# A nanobody against the chaperone NapD

The target is NapD from Burkholderiales, or possibly one domain of it: MTLPPTSGSSPPAELAPEIHIAGVLVHCRPAALARVERSVAALERAEPFQSSDDGKLVVVVESASSAGVVETIDAMRELPGVLDVSLVYQHAEPASSLEQEIDP

The starting binder is a 122-residue nanobody: QVQLQESGGGLVQAGGSLRLSCAVSGSNIKVYSMGWYRQAPGKQREFVASITIVGNIVYRDSVKGRFTISRDNAKNTVYLQMNSLKPEDTAVYYCNAIRRDFLQGGGRYSYWGQGTQVTVSS

The predicted pose of the binder on its target:
């Protein structure tokens, strides 16, 4: 179903609040996957997004700043069972970007 | 196939309350940013509220303090609690779900429900 786009979409000249959104790949041993998922889900700025049985976990990180993304990645590196954490995608956008329709 | 189904609309007196629901099938809402939009006849569709994957919430200024968005991942449902309703809240309310492909450049996919009518009489 296609809906009309919102018109007049230019951001204001003053800085609008931003959302920093990152996709992060966490690698752990397969036996630790369930524990790592629970530990990541307990972090304030992170949510497990998808996983594979070979011990790879994609995590969404959202923060008001790039520093918050980095802090969350650093926290994940210290969780028990985590072997590696890689940033695979990062984007910043105005918080109001959810008002825009994007047709698939 | 992802499908969104709104319910809970109806006729209510000014000052009253309604709770809208958006049930999602075909995918887990845990991996979506969810939102509510509304459109009155002859007007552009406007943003009402959103809740992101990690739980960040944004409201349109005119509904702050009156409307509350929430999600229940176990029921795969998003809610909009609407209190202190005013005639200007009359519109068709649409649920929206946005998913990103974080492994392949952050591709963005958007899905919409069919809408539910809210009518607030004075």
């Amino acid at each position: 179903m296609t809906l009309p786009p919102t018109s007049g979409s230019s951001p204001p000249a003053e800085l609008a609040p931003e959302i920093h959104i990152a996709g992060v790949l966490v690698h752990c041993r397969p036996a630790a996957l369930a524990r790592v998922e629970r530990s990541v889900a307990a972090l304030e700025r992170a949510e497990p997004f998808q996983s594979s049985d070979d011990g790879k976990l994609v995590v969404v990180v959202e923060s008001a700043s790039s520093a918050g993304v980095v802090e969350t990645i650093d926290a994940m590196r210290e969780l028990p069972g985590v072997l590696d954490v890689s940033l695979v995608y990062q984007h910043a956008e105005p918080a109001s970007s959810l008002e825009q329709e994007i047709d698939p | 196939q992802v499908q969104l189904q709104e319910s809970g609309g109806g006729l209510v007196q000014a000052g009253g309350s309604l709770r809208l629901s958006c049930a999602v099938s075909g995918s887990n809402i845990k991996v979506y940013s969810m939102g509510w939009y509304r459109q009155a006849p002859g007007k552009q569709r406007e943003f009402v509220a959103s809740i992101t994957i990690v739980g960040n919430i944004v409201y349109r200024d005119s509904v702050k303090g009156r409307f509350t968005i929430s999600r229940d991942n176990a029921k795969n449902t998003v809610y909009l609690q609407m209190n202190s309703l005013k005639p200007e809240d009359t519109a068709v309310y649409y649920c929206n779900a946005i998913r990103r492909d974080f492994l392949q450049g952050g591709g963005r996919y958007s899905y919409w429900g069919q809408g539910t009518q809210v009518t607030v009489s004075s």

The site spans NapD strands carrying hydrophobic I21, F49 and V60 beside acidic E47 and E62, and a helical stretch around L98 and E99. Structures and binding outcomes here are all computed, not measured. Numbering is sequential along each chain, with no antibody scheme. Each step mutates the template, the best design so far.

## CDR1 and CDR2 at the acidic edge

Scoring K30M suggests poorer binding to the target. The binder's K30 only grazes NapD's E47 and P48, and the variant has no reliable pose. Losing a positive charge near a glutamate may be the cost.

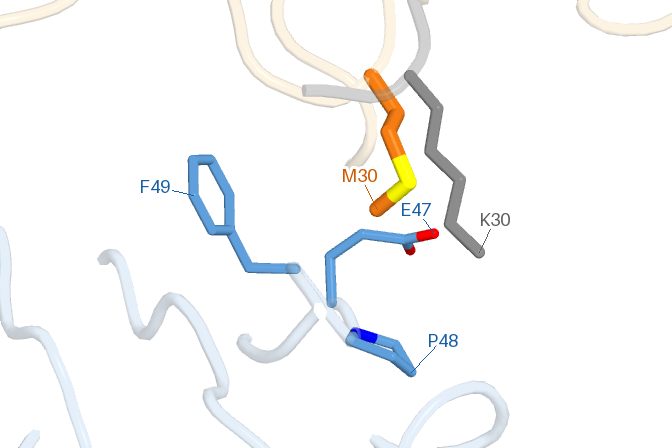
K30M, laid onto the earlier pose near NapD's E47, P48 and F49, with the old side chain gray, the new one orange and target residues blue. The close-ups each come from a single predicted structure, whose polar contacts are dashed; the text goes by what most predictions agree on, which may be fewer bonds.

I53H+V54R likely makes a poorer binder than the template. The binder's I53 rests on NapD's E47 and V60, and its V54 on R45, A46 and E62. The variant finds no convincing pose, perhaps because larger polar groups fit these spots badly.

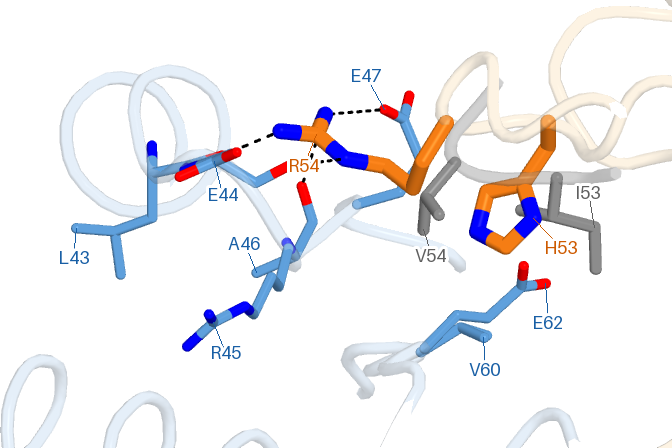
I53H+V54R beside NapD's R45, A46, E47, V60 and E62.

If you make V31K+V54H, predicted binding goes down. The binder's V31 lies against NapD's F49, so both mutations trade a small hydrophobic contact for a polar side chain. The pose becomes uncertain, and either could be responsible.

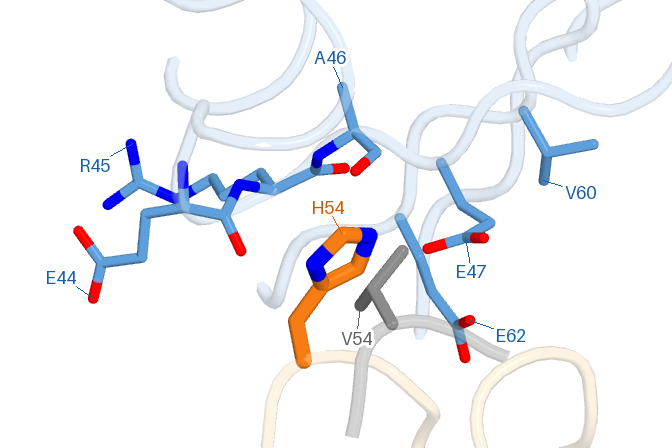
V54H beside NapD's R45, A46, E47 and E62.

The calculation for T52L+V54G points to weaker binding. The binder's T52 hydrogen-bonds to NapD's E62, which leucine's side chain cannot do, while glycine removes the neighbouring valine's packing surface. No dependable pose emerges.

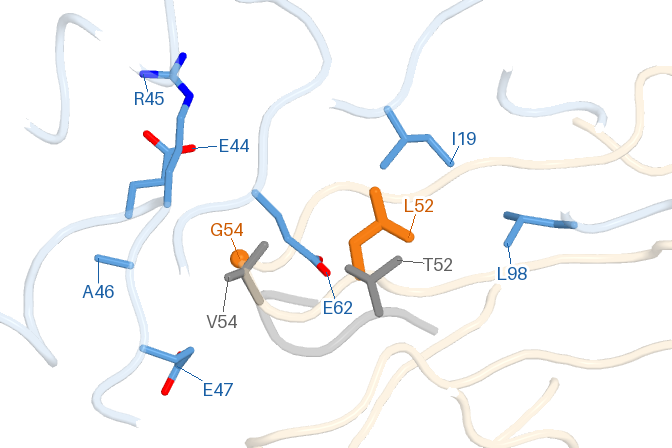
T52L+V54G near NapD's R45, A46, E62 and L98.

I53L+G106D is likely worse than the template. Leucine shifts the branching of the side chain on NapD's E47 and V60, and aspartate adds charge where CDR3 brushes the target's Y89. Without a trustworthy pose, even the conservative swap cannot be judged alone.

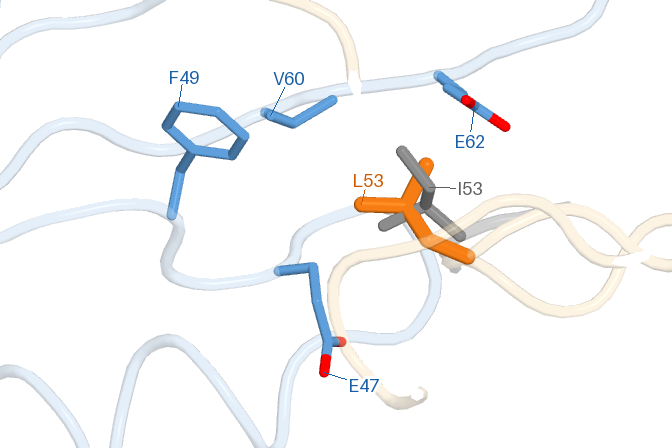
I53L among NapD's E47, F49, V60 and E62.

With V31Y+I53Q, modelled binding drops. Tyrosine adds bulk against NapD's F49, and glutamine brings an amide to its hydrophobic V60. Either might disturb the fit, but the model cannot place this variant with confidence.

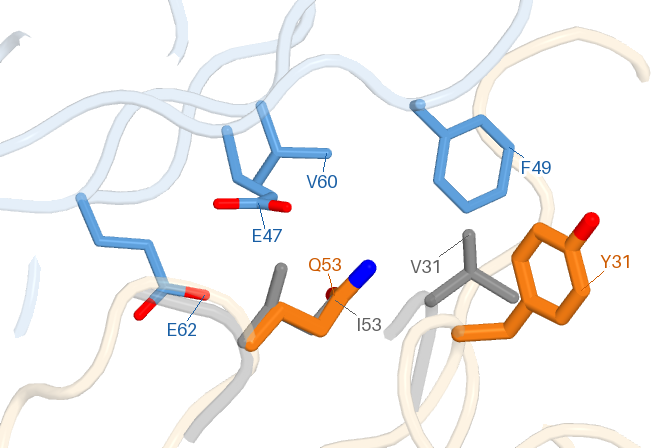
V31Y+I53Q near NapD's E47, F49, V60 and E62.

## CDR3 and the margins of the site

Scoring G107R suggests better binding, and it enters the template. Neither glycine nor arginine holds a steady contact with NapD, so the contacts do not explain the gain. Added positive charge near an acidic target is one possibility.

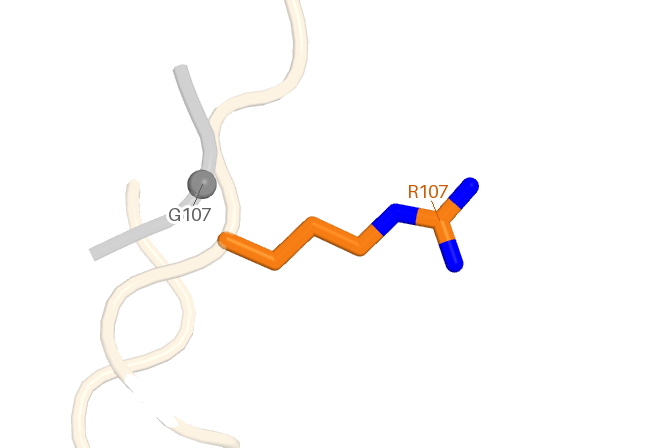
G107R, with no target residue close enough to draw.

K30R is likely on par with the template. Where lysine skims NapD's E47 and P48, arginine lies against E47, forms a salt bridge with it and hydrogen-bonds to the P48 backbone. These extra contacts bring no predicted advantage, so lysine stays.

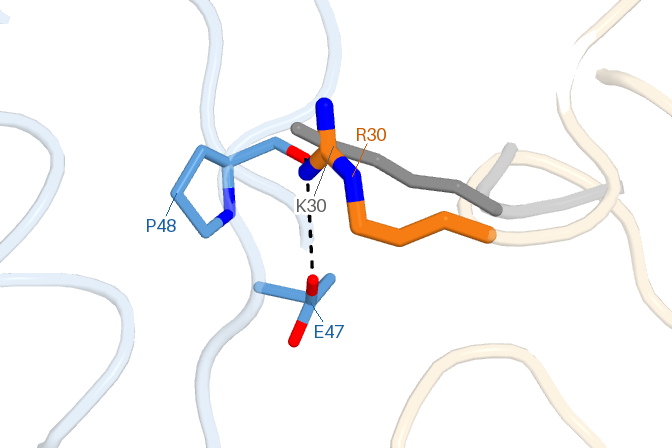
K30R beside NapD's E47 and P48.

Make L103S, and predicted binding falls. Leucine sits on NapD's V58, whereas serine has no lasting target contact, and the binder's F102 also loses touch with the target's A22. The leucine probably both covers a hydrophobic patch and helps seat its neighbour.

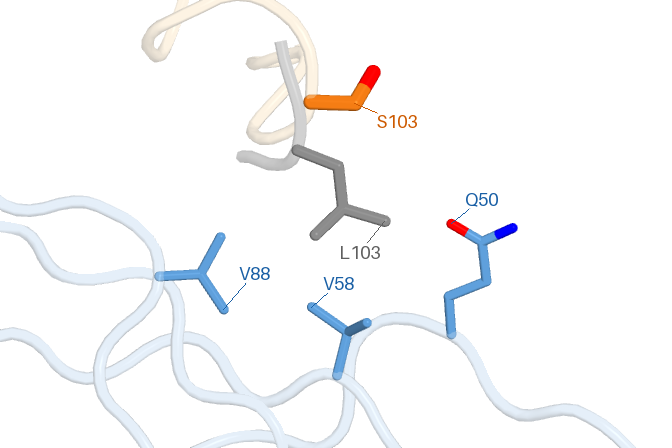
L103S near NapD's Q50, V58 and V88.

The prediction for G106F is poorer binding. Glycine just grazes NapD's Y89, and putting an aromatic ring there leaves the pose unresolved. The loop may lack room for a side chain, or need a backbone conformation that glycine adopts easily.

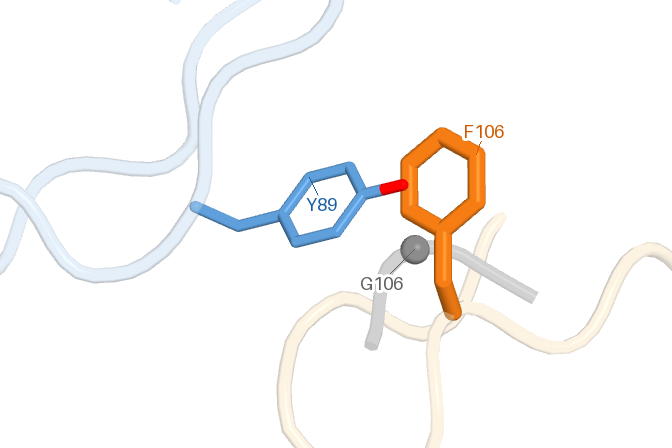
G106F beside NapD's Y89.

R100K+G106H likely gives a far poorer binder. In this template, R100 only lightly touches NapD's I21, F49, Y89, H91 and E93. The variant has no credible pose. Replacing the binder's G106 is again a suspect, though the lysine may contribute.

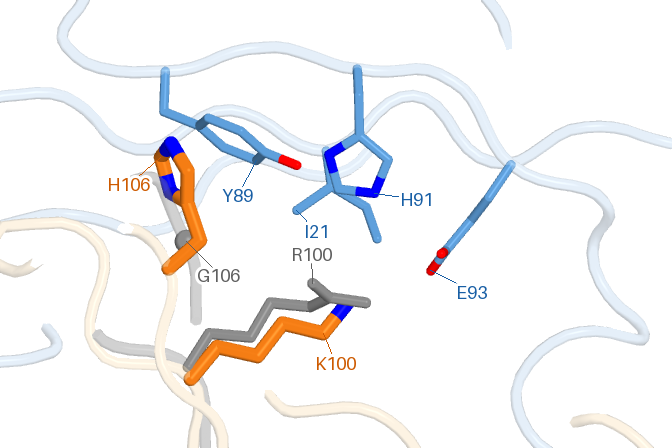
R100K+G106H near NapD's I21, Y89, H91 and E93.

## CDR1 and CDR3 across the strands

If you make I29S+Q104G, predicted binding goes up, and both mutations join the template. Neither position steadily touches NapD before or after, but CDR1's contacts shift. The binder's K30 replaces V31 against the target's F49, and its Y32 settles onto I21 and V60. The effect looks indirect, perhaps through loop shape, and cannot be assigned to either mutation.

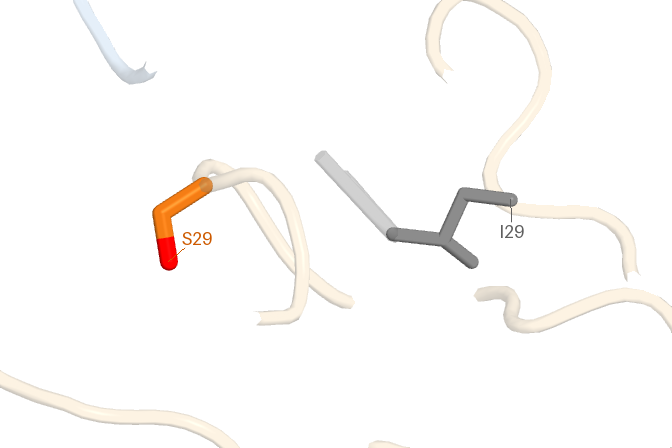
I29S, with the old binder laid onto the new pose and no target residue close enough to draw.

Scoring Y32I+R100K suggests weaker binding. Tyrosine covers NapD's I21, V60 and E62 and hydrogen-bonds to E62, whereas isoleucine meets only F49. Lysine exchanges arginine's salt bridge to the target's E93 for packing and a hydrogen bond at Y89. Elsewhere, the binder's F102 gains NapD's V58 while its V54 loses V60. Losing the tyrosine is a plausible cause, though not isolated.

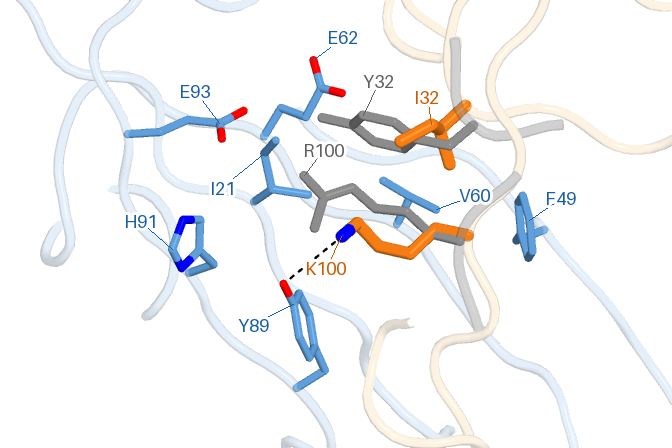
Y32I+R100K among NapD's I21, F49, V60, E62, Y89 and E93.

## CDR2 and its neighbours, from strands to helix

V54L likely matches the template, so valine stays. Leucine keeps valine's contacts with NapD's R45, V60 and E62 and extends to A46, E47 and V61. The position seems to accept a somewhat larger aliphatic group without rewarding it.

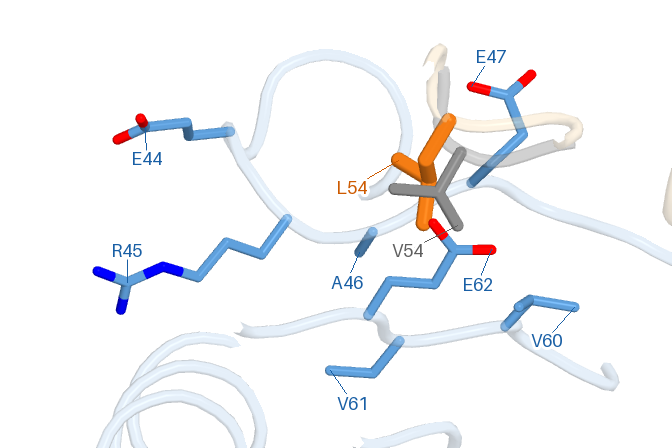
V54L against NapD's R45, A46, E47, V60, V61 and E62.

With V58I+G106L, modelled binding falls sharply. The binder's V58 leans on NapD's helical L98 and E99, and its G106 lies near the target's Y89. No reliable pose remains. Every G106 substitution so far has done this, which casts suspicion on the leucine without clearing the isoleucine.

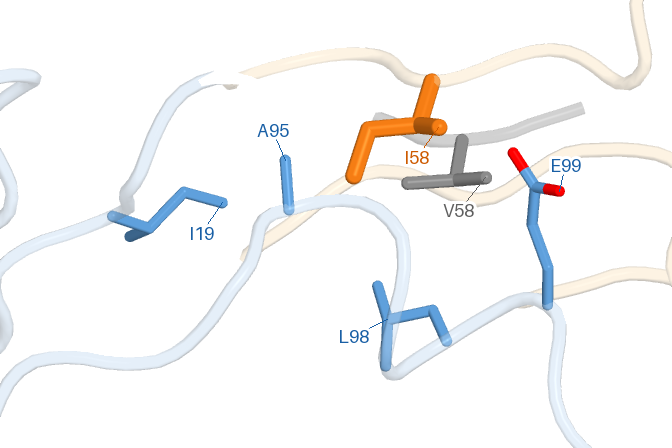
V58I near NapD's I19, A95, L98 and E99.

Scoring K30R on the current template suggests unchanged binding. Lysine already hydrogen-bonds to NapD's P48 backbone and rests on F49, and arginine keeps both while adding a salt bridge to E47. The binder's I98 picks up the target's E101, but its Y37 loses a hydrogen bond to the Q100 backbone. These changes may offset each other, and lysine stays.

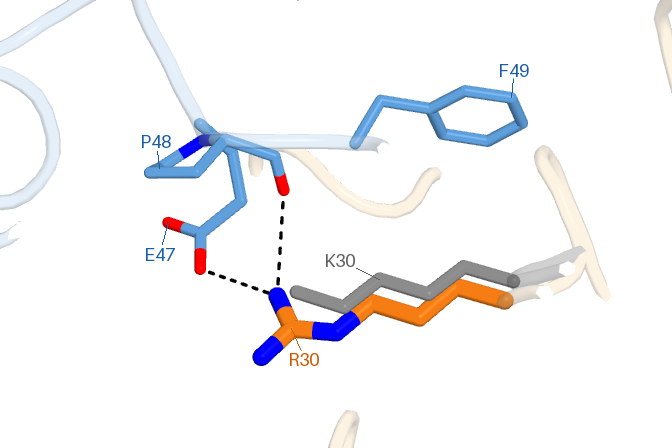
K30R beside NapD's E47, P48 and F49.

N56R+R100F likely makes a better binder, and becomes the template. The new R56 keeps asparagine's contact with NapD's I19, forms a salt bridge with E62 and hydrogen-bonds to the A95 backbone. F100 gives up the salt bridge to the target's E93 and lies against Y89 and H91, a natural setting for an aromatic ring.

Further off, the binder's R45 pairs with NapD's E101, its V54 reaches E47 and its R108 hydrogen-bonds to H91, while its Y37 loses the bond to the target's Q100 backbone. Both mutations make chemical sense, but their contributions cannot be separated.

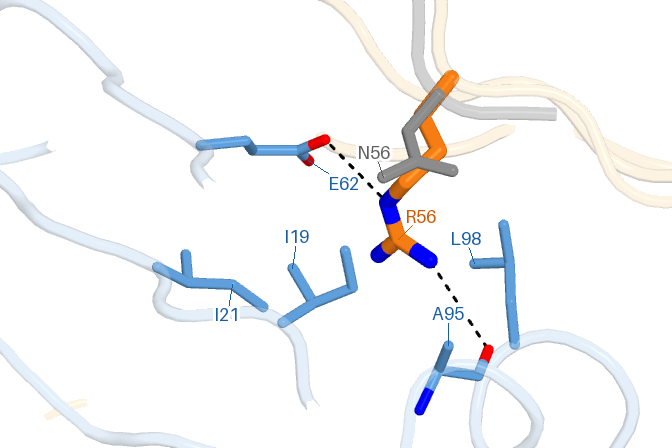
N56R among NapD's I19, I21, E62, A95 and L98.

## The assembled interface

The best design carries I29S+N56R+R100F+Q104G+G107R. It is predicted to bind far better than the starting nanobody, with moderate confidence in the modelled interface.

Its sequence is: QVQLQESGGGLVQAGGSLRLSCAVSGSNSKVYSMGWYRQAPGKQREFVASITIVGRIVYRDSVKGRFTISRDNAKNTVYLQMNSLKPEDTAVYYCNAIRFDFLGGGRRYSYWGQGTQVTVSS

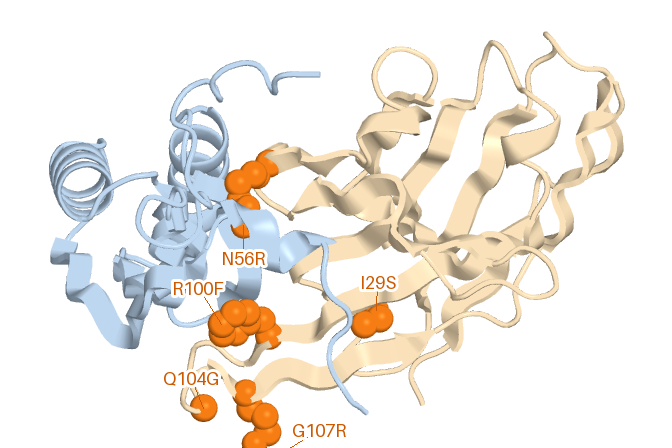
The whole final complex, with NapD pale blue, the binder pale orange and side chains that differ from the start as orange spheres.

## What NapD wants from a binder

The predictions favor hydrophobic cover over the strands. The binder's F102 spans NapD's I21, A22, G23, F49 and V60, with its L103 alongside on V58 and V88 and its F100 on Y89 and H91. In CDR2, the favored residues are I53 and a modest aliphatic side chain, valine or leucine, at position 54.

Around that core, the models favor hydrogen-bond donors and positive charges facing the glutamates. NapD's E62 takes the binder's Y32, T52 and R56, while its E93 pairs with R108 and its E101 with framework R45. Lysine and arginine serve about equally at binder position 30. The binder's F47, S50 and V58 cover the target's helix at L98 and E99.

The predictions argue against methionine at binder position 30, serine at 103 and phenylalanine at 106, each tested alone. Glycine looks safest at 106. Replacing I53, or putting arginine, histidine or glycine at 54, also fares poorly, though only paired mutations support this.

Finally, added contacts need not improve predicted binding, as K30R and V54L show, while G107R and I29S+Q104G help without steadily touching NapD. The loop positions behind the interface deserve attention too.